Point mutations in a minibinder against a CopC domain-containing protein

The starting design is a 67-residue minibinder, two helices joined by a loop, set against a CopC domain-containing protein from Hyphomicrobiales. Every structure and every effect on binding described here is computed rather than measured.

Target sequence: MSRRIGLAFALSLAASQAFAHAHLKTASPADGATVAAPAEITLGFTEDLEAKLSSITVRDARGGVVSTAPAEAVPGDRKALKVRLKPVSAGTYTVEWAATSVDTHRVTGQYRFTVRP

Starting binder sequence: PTWEEELFAIFVEHGKESLEILEDAISEGRSPEDIAEIAFLLIIQLIRILAGFWERNKEEIIRDLSQ

Co-folded model of the target and the binder:
């Protein structure tokens, strides 16, 4: 039976997926946090980014966009992006992000946070 | 996969990502100047991808074309 070979192959594939891709490392607000209404979202990644080829969109519970401008590089930190929000009310928000690294790889993801009443 | 298949896949995959990036930029209301800069950066990215493709495949390509 080739079960041990199958496991080793699966582990090798999992390890190879960790190549030089930007992964979300930090988030403010954090995933799952309940916070006072923030004026901006800041995301930090594991690799240097092409900010112009990257994006952050923030949506309210009805799908309405509350981010007001394209994501920007954070001065002094090529691994970070920020985006401004319009005034937001209490509720759950979804942060949708796409990170394009300088080595040409692109990764997307999303998370949620809650604004307290 | 052959180097021809890889080359074709590069154009297909980069083209799809480029259209997604440009469509997002347009829907975000970015200025024409920003969209032009994005398009230029996508061209530079393709060149970097193709340079890597060449480094990986050049011996095979030269051999195949020398027949």

On the binder's first helix, Glu17 and Ile21 lie against target Arg106, with Ile21 also reaching target Leu53. Arg30, in the connecting loop, rests on target Pro70. Along the second helix, Glu37 forms a salt bridge with target Lys52, Leu41 covers target Lys52 and Leu53, and Leu42 meets the same leucine. Farther along, Gln45 and Ile49 touch target Thr104, while Arg48 hydrogen-bonds to the backbone of target Val102.

Each trial makes one mutation in the best binder so far, called the reference, and is compared with it.

Trial 1. Arg48, on the second helix, hydrogen-bonds to the backbone of target Val102. Does Arg48 to Lys weaken or strengthen the binder's grip? Prediction: It strengthens it, and this variant becomes the reference. Lys48 lies against target Thr104 without that hydrogen bond. The slimmer side chain may fit better while keeping the positive charge.

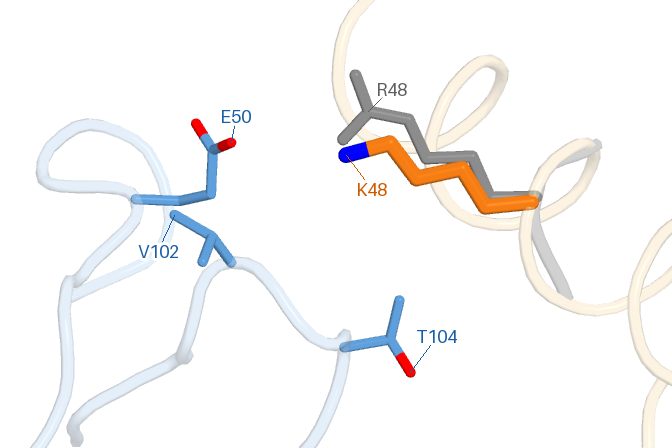
Arg48 to Lys, with the old binder overlaid on the new pose, shows the old side chain in gray, the new in orange, and target Glu50, Val102 and Thr104 in blue. Only one of the repeated predictions is pictured each time, with dashes for its possible hydrogen bonds; the text follows the consensus of the predictions, so the two can differ.

Trial 2. In the reference, Asp34 on the second helix forms a salt bridge with target Lys52. Does Asp34 to Glu reduce affinity? Prediction: Yes, affinity seems to decrease, so Asp34 stays. Glu34 makes no lasting target contact, suggesting that its extra methylene carries the charge out of position.

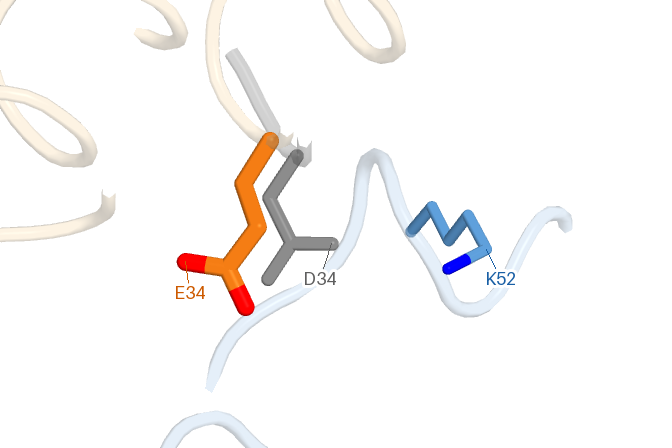
Asp34 to Glu is shown with target Lys52.

Trial 3. Binder Lys48 rests against target Thr104. Does Lys48 to Tyr disrupt association? Prediction: Yes, severely, and Lys48 is kept. Tyr48 still touches Thr104, so the cost probably comes from losing the charge or accommodating a rigid ring.

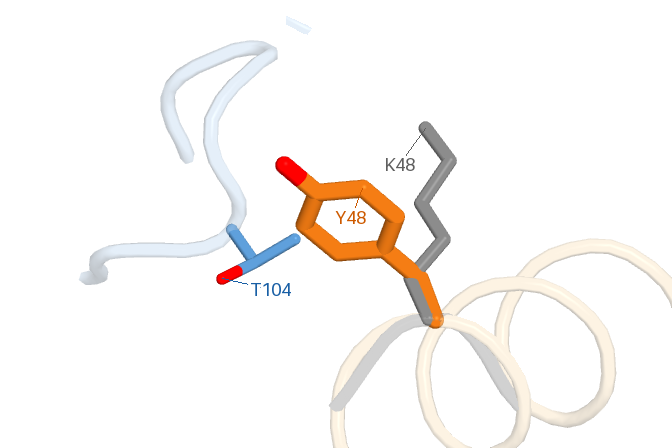
Lys48 to Tyr is shown with target Thr104, the old binder overlaid on the new pose.

Trial 4. Gln45, on the second helix, touches target Thr104. Can Gln45 to Lys be regarded as beneficial? Prediction: No, it is inconsequential, and Gln45 stays. Lys45 meets target Thr100 and Thr104 and hydrogen-bonds to the latter's backbone. The cost of partly burying a charge may cancel these additions.

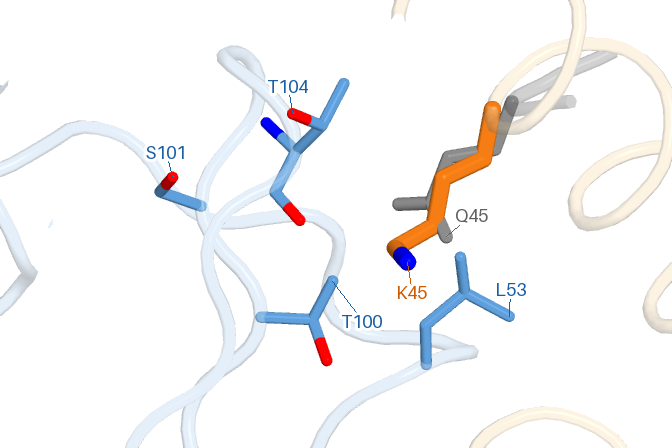
Gln45 to Lys is shown with target Leu53, Thr100, Ser101 and Thr104.

Trial 5. Ile38, on the second helix, only grazes target Lys52 and Leu53. Should the Ile38 to Asp variant bind worse than the reference? Prediction: Yes, far worse, and it is dropped. The binder can no longer be placed reliably, so its contacts are uncertain. A carboxylate may be poorly tolerated near hydrophobic Leu53, and aspartate may also destabilize the helix.

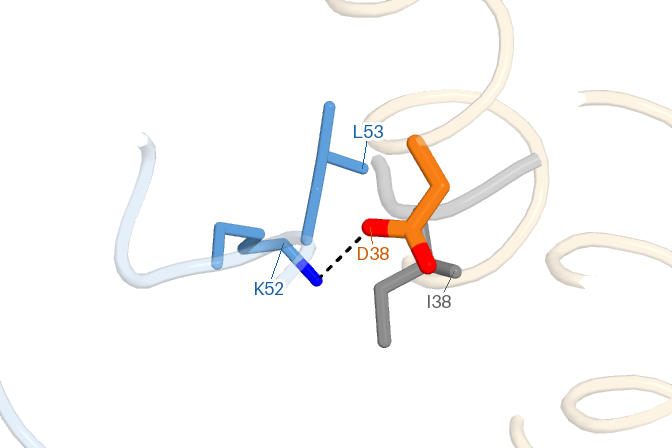
Ile38 to Asp is shown with target Lys52 and Leu53.

Trial 6. Ile49, on the second helix, contacts target Thr104. Is the Ile49 to Glu variant likely to gain or lose affinity? Prediction: Likely to lose it, so the reference stands. Glu49 only brushes Thr104, although binder Pro1 now meets target Phe9. Negative charge may suit this patch poorly.

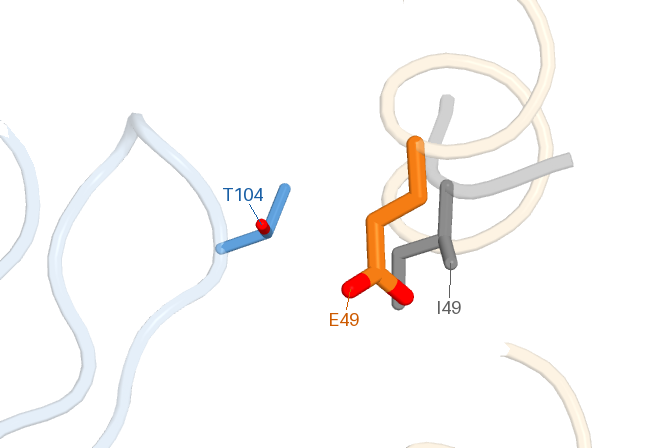
Ile49 to Glu is shown with target Thr104.

Trial 7. Binder Lys48 lays its long side chain against target Thr104. Does Lys48 to Asn weaken or strengthen the grip? Prediction: It weakens it greatly, and Lys48 remains. No dependable binding arrangement emerges. Asparagine and tyrosine both lack the charge of arginine and lysine, which suggests that a positive side chain matters here.

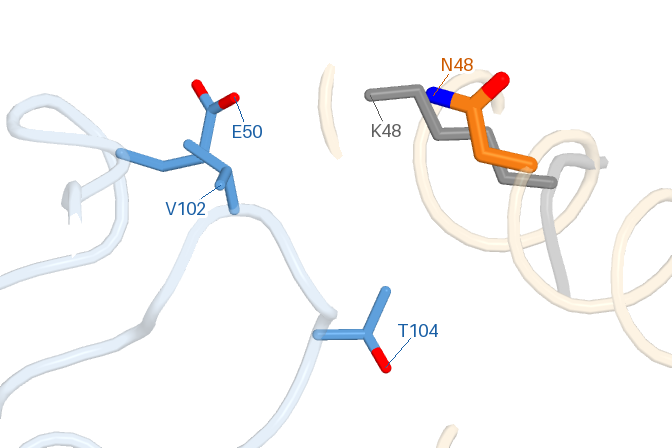
Lys48 to Asn is shown with target Glu50, Val102 and Thr104.

Trial 8. Leu41, on the second helix, covers target Lys52 and Leu53. Does Leu41 to Glu reduce affinity? Prediction: Yes, affinity seems to fall sharply, and Leu41 is retained. Glu41 keeps both contacts but sits close to target Glu50. Repulsion between the acids probably compounds the loss of hydrophobic surface.

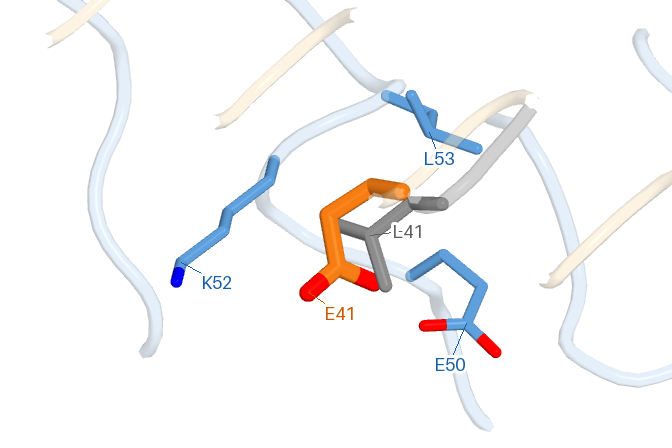
Leu41 to Glu is shown with target Glu50, Lys52 and Leu53.

Trial 9. Glu37, on the second helix, lies against target Lys52 and forms a salt bridge with it. Does Glu37 to Arg disrupt association? Prediction: Yes, association is impaired, so Glu37 stays. Arg37 still touches Lys52 but cannot pair with its charge, the likely source of the loss.

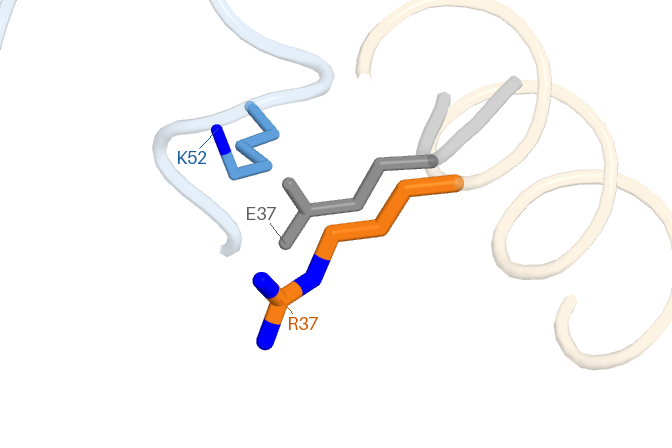
Glu37 to Arg is shown with target Lys52.

Trial 10. Arg30, in the binder's connecting loop, rests on target Pro70. Can Arg30 to Glu be regarded as beneficial? Prediction: No, it is detrimental and is not kept. Glu30 still meets Pro70. Binder Gln45 gains contact with target Leu53 and a hydrogen bond to the backbone of target Ser101, while binder Lys48 bonds to the backbone of target Val102. These gains leave the decline unexplained.

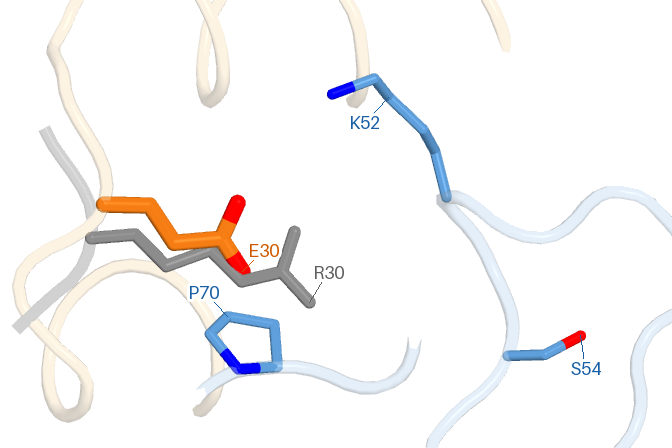
Arg30 to Glu is shown with target Lys52, Ser54 and Pro70.

Trial 11. Binder Arg30 reaches target Pro70 with a long side chain. Should the Arg30 to Val variant bind worse than the reference? Prediction: Yes, worse, and Arg30 remains. Val30 hardly reaches Pro70, though binder Glu28 now touches it. Both replacements are shorter and lack positive charge, so arginine's reach or charge may matter.

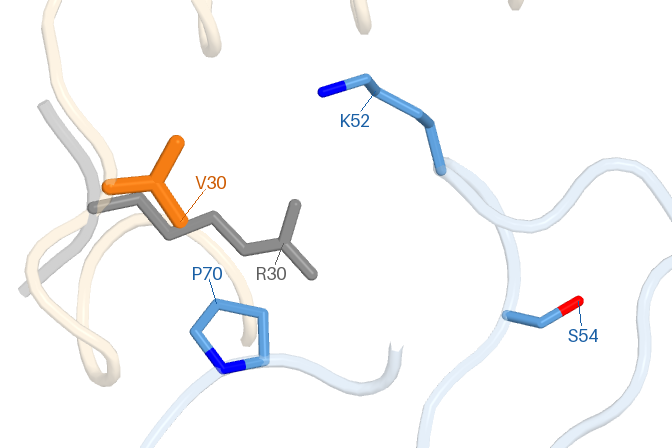
Arg30 to Val is shown with target Lys52, Ser54 and Pro70.

Trial 12. Binder Ile49 sits against target Thr104. Is the Ile49 to Lys variant likely to gain or lose affinity? Prediction: Likely to gain it, and it becomes the reference. Lys49 keeps the Thr104 contact. Binder Gln45 adds contact with target Leu53 and hydrogen-bonds to the backbone of target Ser101, as binder Lys48 does to that of target Val102. The same additions accompany a loss in trial 10, so charge may be the better explanation, given that glutamate at position 49 has the opposite effect.

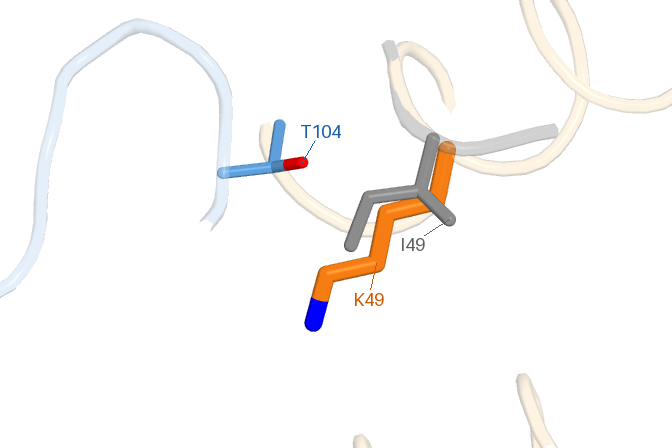
Ile49 to Lys is shown with target Thr104, the old binder overlaid on the new pose.

Trial 13. Asp24, on the first helix, has no consistent target contact. Does Asp24 to Lys weaken or strengthen the grip? Prediction: It strengthens it, and the mutation joins the reference. Lys24 lies against target Ser55 and hydrogen-bonds to target Thr57, while binder Ile38 settles onto target Leu53. Lysine's length apparently extends the interface to a polar strand that aspartate does not reach.

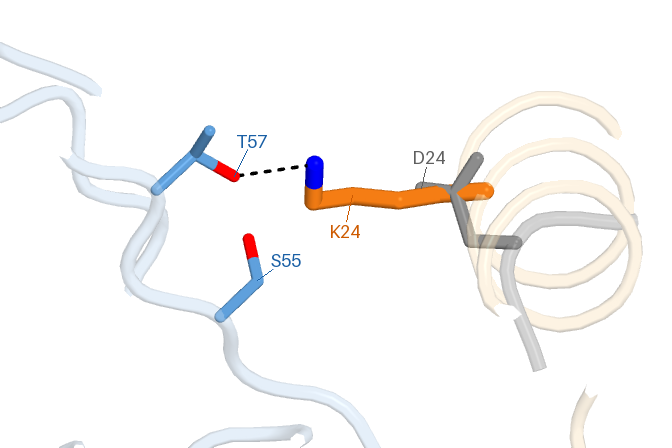
Asp24 to Lys is shown with target Ser55 and Thr57.

Trial 14. Ser66, at the end of the second helix, makes no regular contact with the target. Does Ser66 to Gln reduce affinity? Prediction: No, affinity seems steady, and Ser66 stays. Gln66 also finds no partner, presumably because it lies too far from the interface.

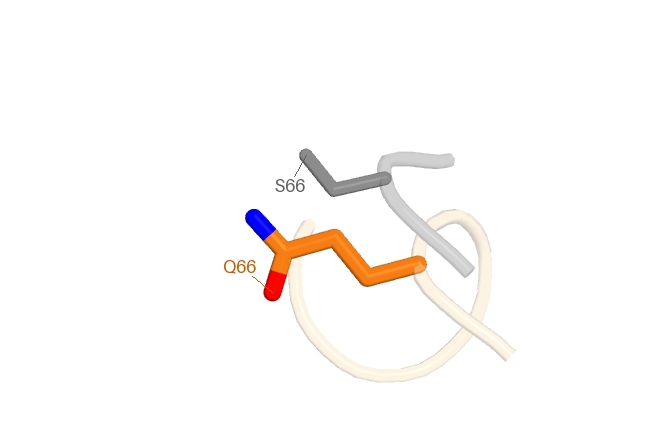
Ser66 to Gln is shown with no target residue near enough to draw.

Trial 15. Binder Glu37 both touches target Lys52 and pairs with its charge. Does Glu37 to Asp disrupt association? Prediction: No, association is essentially unaffected, and the reference stands. Asp37 gives up the close packing but keeps the salt bridge, and binder Arg30 no longer sits near the like charge of Lys52. Together with trial 9, this suggests that charge matters more than length here.

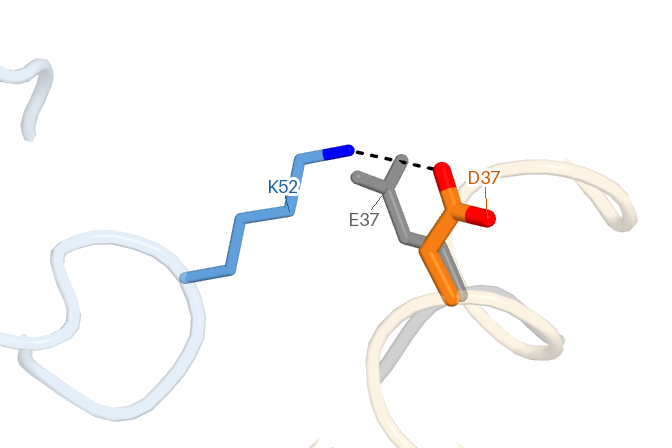
Glu37 to Asp is shown with target Lys52.

Trial 16. Pro1, at the binder's amino terminus, has no persistent target contact. Can Pro1 to Ala be regarded as beneficial? Prediction: No, it is inconsequential, and Pro1 remains. Ala1 is equally unengaged, so this end probably contributes little.

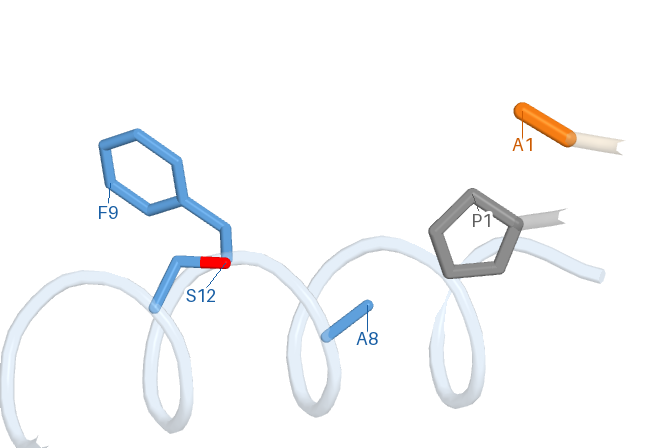
Pro1 to Ala is shown with target Ala8, Phe9 and Ser12.

Trial 17. Glu28, late in the first helix, touches target Pro70. Should the Glu28 to Leu variant bind worse than the reference? Prediction: No, about the same, and Glu28 stays. Leu28 still meets Pro70. Binder Arg30 is no longer near the like charge of target Lys52, but binder Leu41 loses contact with that lysine, and these changes may offset each other.

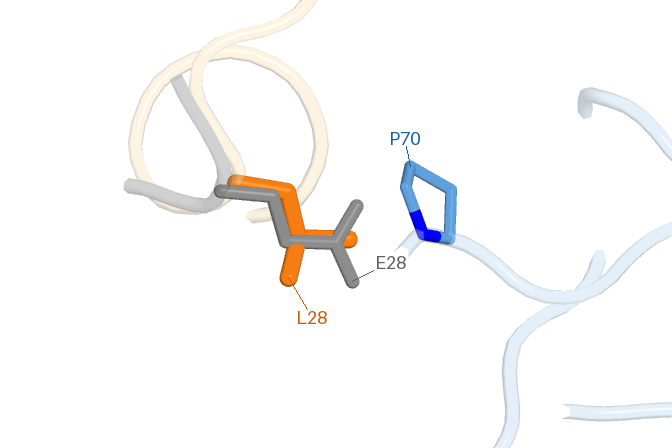
Glu28 to Leu is shown with target Pro70.

Trial 18. Glu17, on the first helix, lies against target Arg106. Is the Glu17 to Tyr variant likely to gain or lose affinity? Prediction: Likely to lose it, so Glu17 is kept. Tyr17 still touches Arg106, but the binder shifts and its Ile38 loses contact with target Leu53. The bulky ring may displace the binder, and any attraction between acid and arginine is lost.

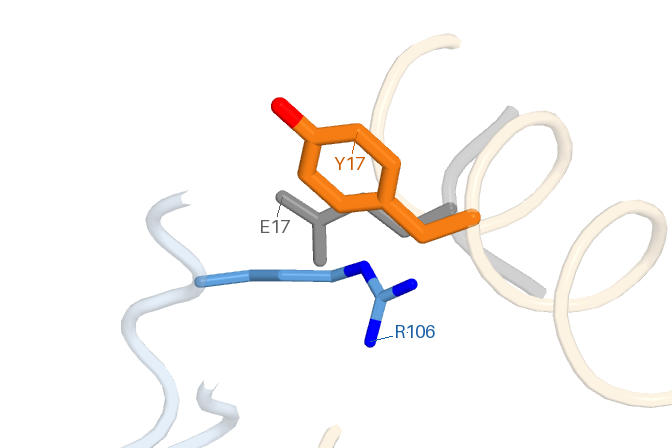
Glu17 to Tyr is shown with target Arg106.

The best design overall carries Arg48 to Lys, Ile49 to Lys and Asp24 to Lys. It is predicted to bind far better than the starting design, with a confidently modelled interface.

Final binder sequence: PTWEEELFAIFVEHGKESLEILEKAISEGRSPEDIAEIAFLLIIQLIKKLAGFWERNKEEIIRDLSQ

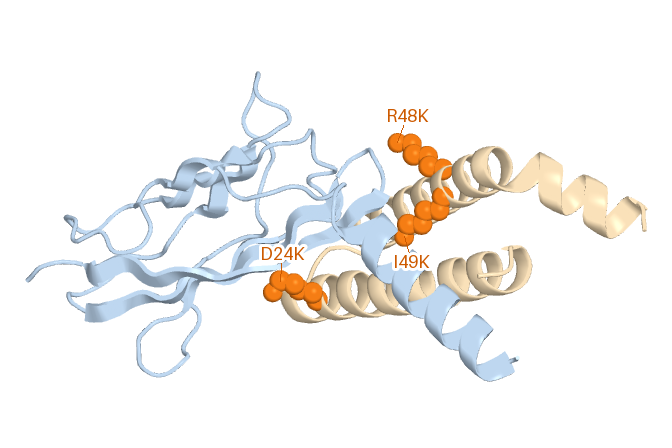
The final complex shows the target in pale blue, the binder in pale orange, and the mutated side chains Lys24, Lys48 and Lys49 as orange spheres.

The predictions favor a hydrophobic center, with binder Ile21, Ile38, Leu41 and Leu42 gathered around target Leu53, although only positions 38 and 41 are varied here. Beside it, they favor acids facing target Lys52: aspartate at binder position 34 and either acid at 37. Lysine is preferred at binder positions 48 and 49, by target Val102 and Thr104, and at 24, by target Ser55 and Thr57. Binder Arg30 and Glu17 fare better than their tested replacements, while position 45 accepts glutamine or lysine. The largest predicted losses, and so the changes most worth avoiding, are acids at binder positions 38 or 41 and tyrosine or asparagine at 48, followed by others such as glutamate at 49, arginine at 37 and a bulky ring at 17.